# Substitutions in a minibinder against a MarR family protein

The starting design is an 88-residue minibinder that rests its second and third helices, together with a loop, against a MarR family protein from Latilactobacillus.

Target sequence: MQPETDSNLVDRFNEWYLQIGQIYNKINHLTVTHDLTYDQFLILREVKLNPNIEVAKLSESFDLSGPAISRKINVLFRKHLIVKNRSDEMDQRKVFISLNEQGLRMVDQLEVDFYLFFKHFKDDGNADLSQLFAQTNHLFDTLDKWEPNSDIID

Starting design: SGLTPEQYVAILSRLVARRIEREPFVTMNQIDDFIDAFVAAVRREERRLTGDERLVDAFMRDLEAEIDRSYEAWEDLYIARQRELAAR

Computed backbone of the complex, before any changes:
Amino acid sequence: MQPETDSNLVDRFNEWYLQIGQIYNKINHLTVTHDLTYDQFLILREVKLNPNIEVAKLSESFDLSGPAISRKINVLFRKHLIVKNRSDEMDQRKVFISLNEQGLRMVDQLEVDFYLFFKHFKDDGNADLSQLFAQTNHLFDTLDKWEPNSDIID
Amino acid sequence: SGLTPEQYVAILSRLVARRIEREPFVTMNQIDDFIDAFVAAVRREERRLTGDERLVDAFMRDLEAEIDRSYEAWEDLYIARQRELAAR
């Protein structure tokens, strides 16, 4: 942030945040044309990368409660995009998820759509997306560790 | 003599719909967090009203079942709203 003074940092953060929201809307446009949320696409993609993944692992990976991930999985099942499997072992409470053929086709099509979107964004925008992602992740990690009362106590 | 699970979910449905309409950047994961917070608040109220953890647990199972029945409709509403925003 060398070209900017500290006095306008809040204004620049607010503008950046609004711009992130506009990017998010463009991303949602890609998935809603397939009757999916972006969050559902991310789950389906994780299942593609990890066939027969345990639901408990999905809950951990997406930092969602057990009920929340279960509701999302039930929707994907009713949309005919996944198959649920239960272990034949003594622990019948474990549920494993894989994509069916329709789910795989859906994820593959969306991955192409996202590739074309990001390629266009990179090519036309002159953005270093790798550095943008790295700095955004660094900011998130810093904010996640921040204690809100460090300046207020005294 | 508190509210039924169906009455609580009717309230939750209105709150979810309001957030979807008024918050263009809301994600379904944020809606999930909101649902979890609502469920926790209902559990506290039912514990206060009954004082019997078995009755509270039974009530909360019925509440979660009612939420499960409603969730796809909330997601459909979210998708419809996002399509509307994308068409601008």

In the binder's loop, F25 and T27 cover target G21, Y24 and N25. On helix 2, N29 hydrogen-bonds to target D39 and K72, while D32 and D36 pair with target K72 and R71, respectively. Helix 3 runs from target R71 past V75 and T37 to H29.

All structures here are modeled, and every binding verdict is a prediction rather than a measurement. Each mutant is made from, and compared with, the best design so far, called the reference.

Mutant 1. D68E lengthens an acid on helix 3 that only grazes target R71 and R78. The prediction calls it neutral for binding, and the reference stands. E68 hydrogen-bonds to target N74 and forms a salt bridge with R78, but these gains may only repay the cost of desolvating and ordering the side chain.

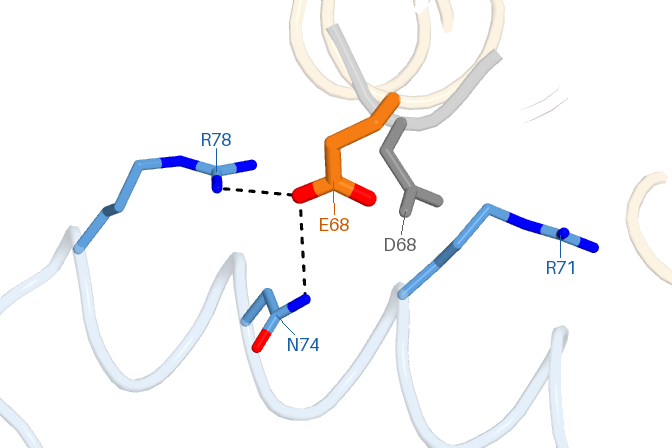
D68E is shown with the old side chain in gray, the new one in orange, and target R71, N74 and R78 in blue. The close-ups each come from a single predicted structure, whose polar contacts are dashed; some don't hold up in repeat predictions, and the text doesn't count them.

Mutant 2. F25Y adds a hydroxyl to the loop residue lying against target G21 and N25. The computed binding verdict is neutral, so F25 stays. Tyrosine keeps those contacts and hydrogen-bonds to target Q22, which suggests that the shared ring does the useful work.

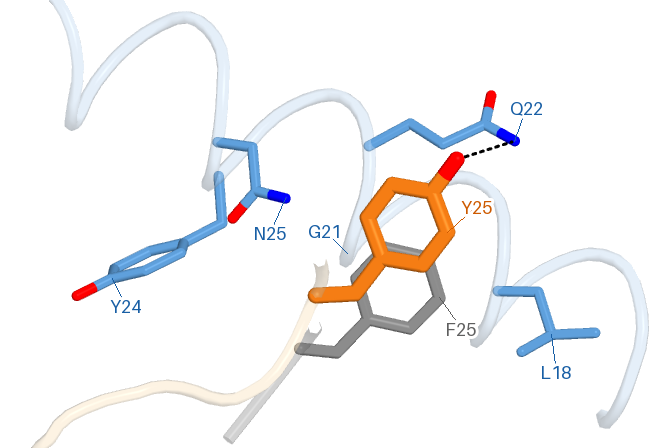
F25Y is shown with target L18, G21, Q22, Y24 and N25.

Mutant 3. D36H replaces the helix 2 aspartate that hydrogen-bonds to target S65 and pairs with R71. The mutant is expected to bind more weakly than the reference and is set aside. Histidine merely brushes S65, and binder N29 loses contact with target L64. Binder D68 picks up a salt bridge to R71, apparently too little to replace the interactions of D36.

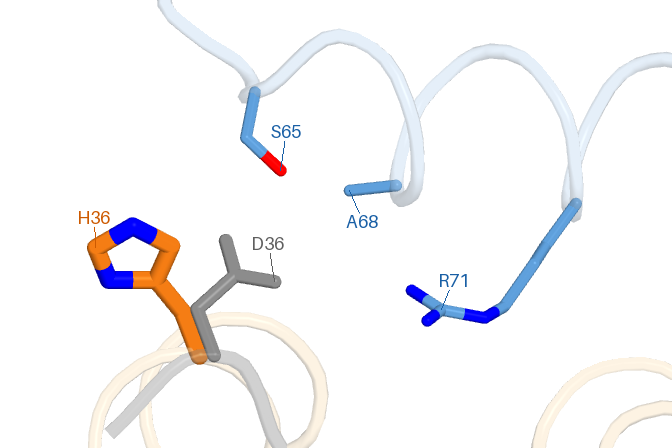
D36H is shown with target S65, A68 and R71.

Mutant 4. D68M puts a nonpolar side chain in place of the helix 3 acid that skims target R71 and R78. Predicted binding improves, and this mutant becomes the reference. Methionine settles against target R71 and N74, although binder E72 loses contact with target V75. Arginine has a hydrocarbon stem as well as a charged tip, and this position probably gains more from covering the stem than from offering a countercharge.

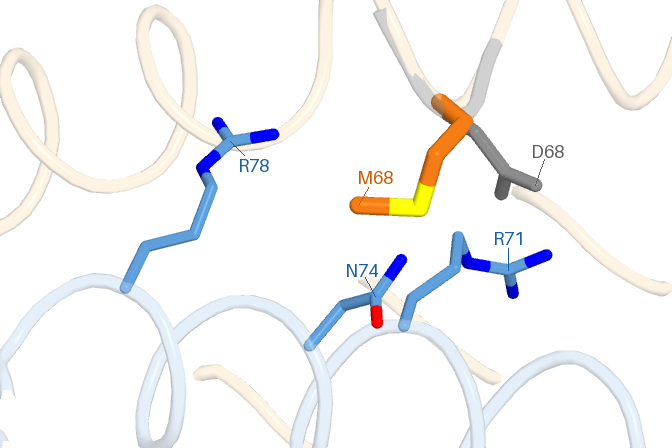
D68M is shown with target R71, N74 and R78.

Mutant 5. P24T replaces a loop proline in marginal contact with target N25. Of the reference and the mutant, neither is predicted to bind better, so proline remains. T24 makes a backbone hydrogen bond to N25, and binder F25 gains contact with target Y24. Greater loop flexibility may offset these additions.

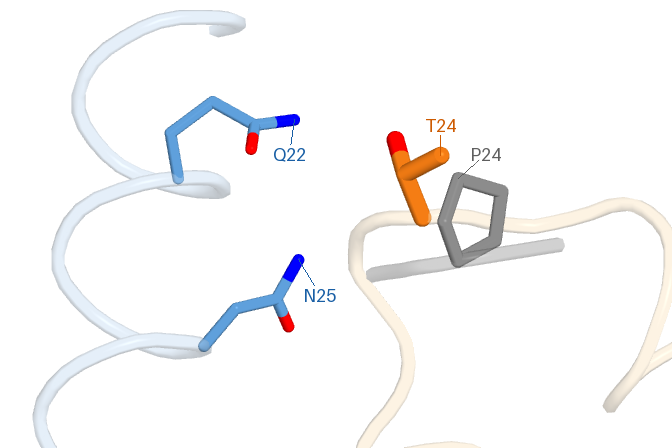
P24T is shown with target Q22 and N25.

Mutant 6. E64D shortens a helix 3 acid that forms a salt bridge with target R71. The model rates it neutral for binding, and E64 is retained. Aspartate makes no lasting target contact, while binder P24 gains a backbone hydrogen bond to target N25. The lost bridge may be dispensable because binder D36 also pairs with R71.

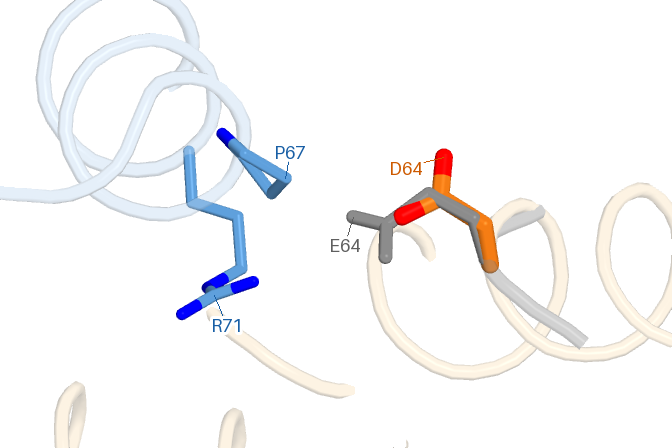
E64D is shown with target P67 and R71.

Mutant 7. I79V trims a helix 3 side chain nestled among target V32, D35, L36 and T37. The predicted effect on binding is unfavorable, so isoleucine stays. Valine reaches only V32, and binder Q82 loses its hydrogen bond to target N28. New contacts from binder P24 and F25 do not compensate. Isoleucine's extra carbon seems necessary to reach the target loop.

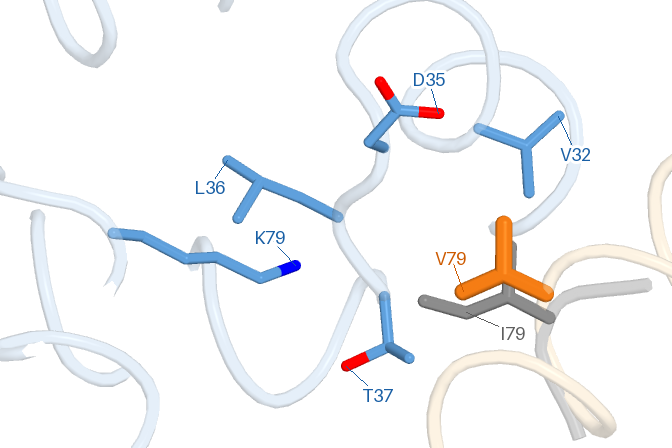
I79V is shown with target V32, D35, L36, T37 and K79.

Mutant 8. D36S places a small hydroxyl side chain on helix 2, where aspartate engages target S65 and R71. The mutant is expected to bind far more weakly than the reference and is dropped. Serine has only glancing contact with either partner. Together with the histidine result, this suggests that the site needs a carboxylate, which supplies charge and accepts hydrogen bonds at once.

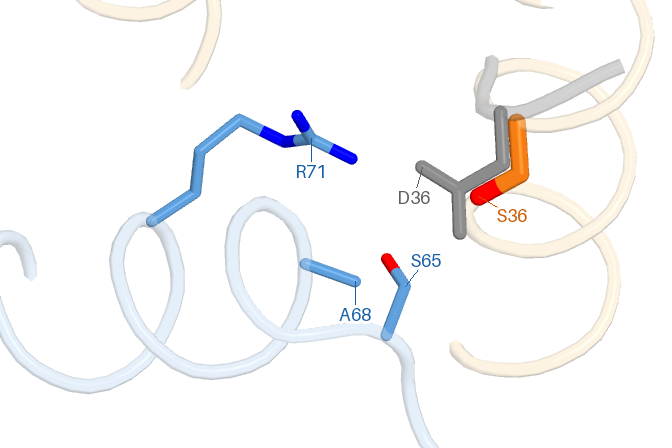
D36S is shown with target S65, A68 and R71.

Mutant 9. D33R reverses the charge of a helix 2 residue that scarcely reaches target L64. Modeled binding improves, and R33 joins M68 in the reference. Arginine hydrogen-bonds to the backbone of target D63. Its reach probably helps, as may exchanging a negative charge for a positive one near that acidic residue.

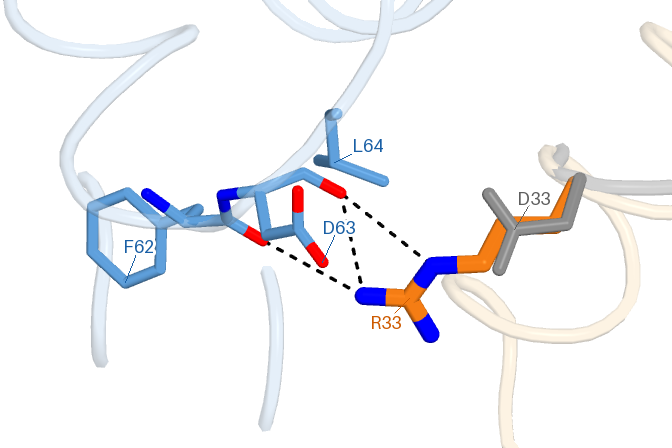
D33R is shown with target F62, D63 and L64.

Mutant 10. M68V substitutes a short, branched side chain for the methionine lying against target R71 and N74. Neither design emerges as the better predicted binder, and M68 is kept. Valine retains only the R71 contact, while binder I67 gains contact with target R71 and binder D32 rests against target K72. Nonpolar character appears to matter more here than length.

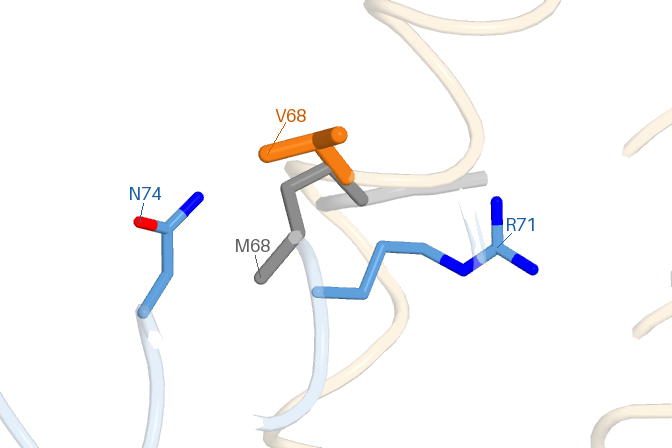
M68V is shown with target R71 and N74.

Mutant 11. D32N removes the charge from a helix 2 residue that touches target A68 and pairs with K72. The prediction marks it as a loss for binding, so D32 stays. Asparagine keeps the A68 contact and hydrogen-bonds to target R71, but the salt bridge disappears. Since the side chains are similar in size, the missing charge is the likely cause.

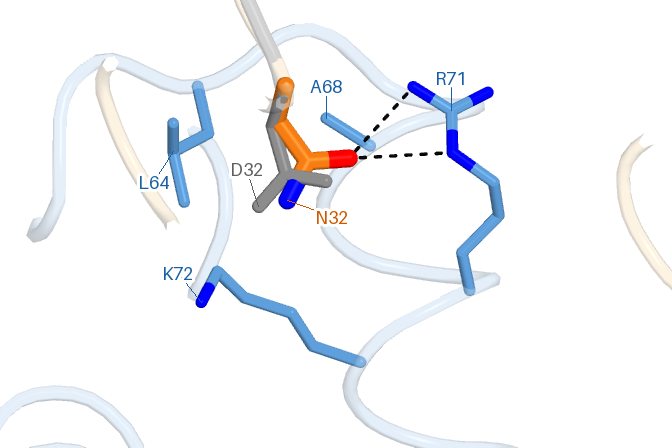
D32N is shown with target L64, A68, R71 and K72.

Mutant 12. E75D shortens the helix 3 acid that hydrogen-bonds to target Q40 and pairs with K79. The computed binding verdict is favorable, and D75 enters the reference. Aspartate preserves both interactions and adds contact with target V75, while binder I67 meets target R71. The shorter side chain may let the helix sit more snugly.

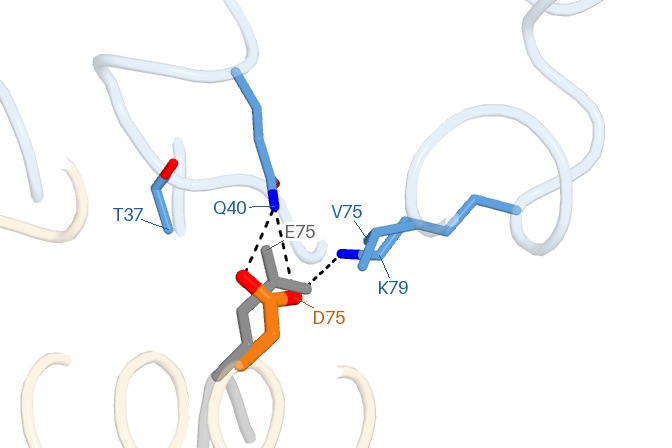
E75D is shown with target T37, Q40, V75 and K79.

Mutant 13. Y71E exchanges the helix 3 ring spanning target R71, K72 and V75 for an acid. The mutant is expected to show much weaker binding than the reference, and tyrosine is retained. Glutamate still touches R71 and V75 but loses K72, while binder D32 and I35 gain contacts with target R71. Even among positive charges, broad aromatic packing seems more valuable here than another acid.

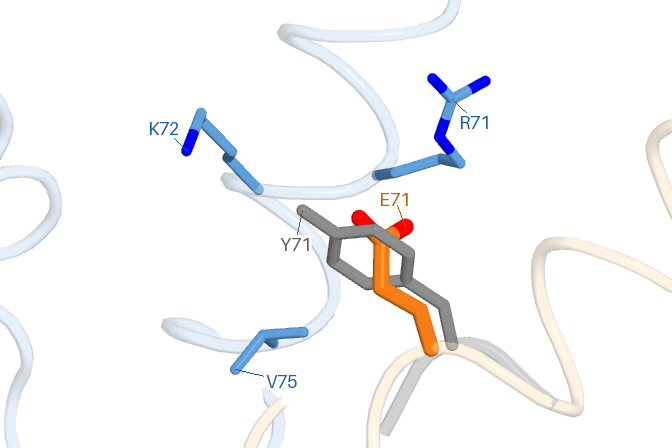
Y71E is shown with target R71, K72 and V75.

Mutant 14. D76E lengthens a helix 3 acid that sits near the like charge of target D35. Predicted binding holds steady, leaving the reference unchanged. Glutamate has no persistent target contact, so any repulsion it relieves is probably mild.

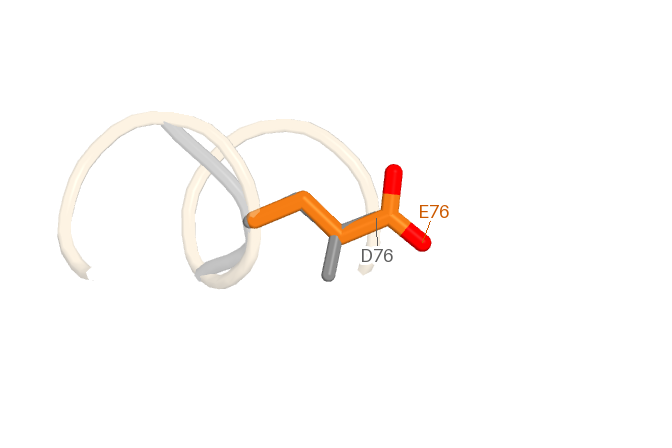
D76E is shown with no target residue close enough to draw.

Mutant 15. R88Q neutralizes the binder's C-terminal side chain, which has no stable contact with the target. Neither design is predicted to bind better, and R88 remains. Glutamine also finds no partner, consistent with a position outside the interface.

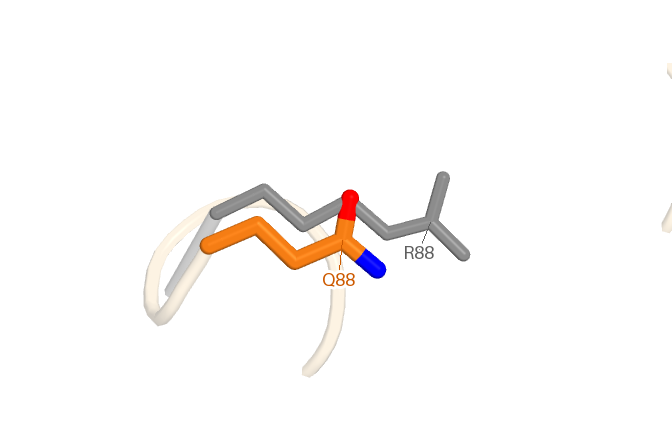
R88Q is shown with no target residue in drawing range.

Mutant 16. M60T puts a smaller, polar residue at a helix 3 position that does not engage the target. The model calls it neutral for binding, so M60 stays. Threonine likewise makes no lasting contact. Binder D32 and I35 gain contacts with target R71 as binder I67 loses its own, shifts that apparently have little net effect.

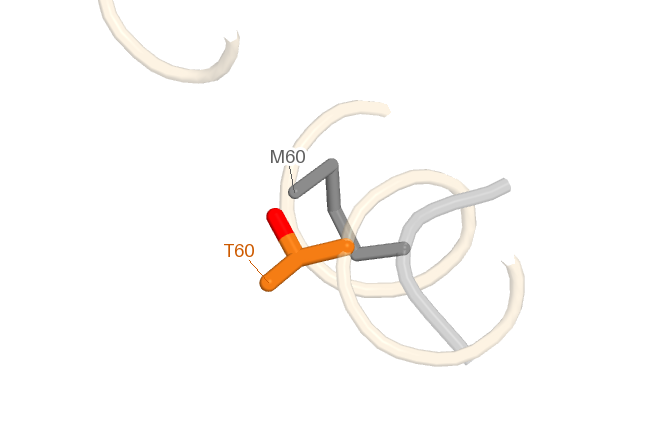
M60T is shown without target residues, none being near enough.

The best design combines D33R/D68M/E75D. It is predicted to bind far better than the starting design, and its interface is modeled with confidence.

Final design: SGLTPEQYVAILSRLVARRIEREPFVTMNQIDRFIDAFVAAVRREERRLTGDERLVDAFMRDLEAEIMRSYEAWDDLYIARQRELAAR

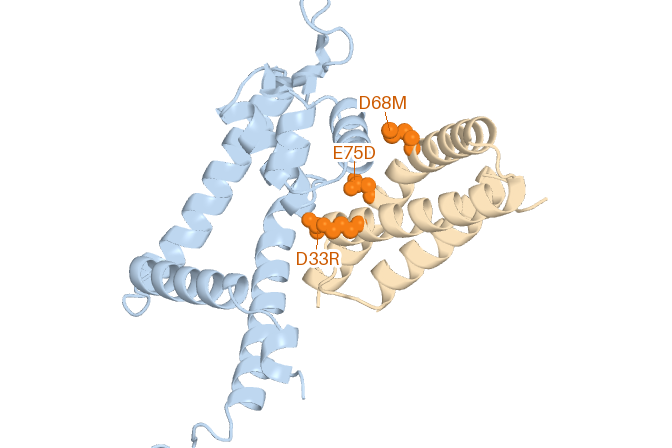
The final complex is shown with the target in pale blue, the binder in pale orange, and the side chains changed by D33R/D68M/E75D as orange spheres.

The predictions favor a binder that meets target R71 and K72 with both charge and packing. On helix 2, this means aspartates at binder positions 32 and 36, with arginine at 33 reaching the backbone of target D63. On helix 3, it means methionine or valine at 68, tyrosine at 71, a short acid at 75 for target Q40 and K79, and isoleucine at 79 against target V32 and the D35 to T37 loop.

Binder positions 24, 25, 60, 64, 76 and 88 tolerate the substitutions tried, and an added hydrogen bond alone does not assure a predicted gain. The changes to avoid, by these predictions, are removing the carboxylate at 32 or 36, placing an acid at 68 or 71, and shrinking the side chain at 79.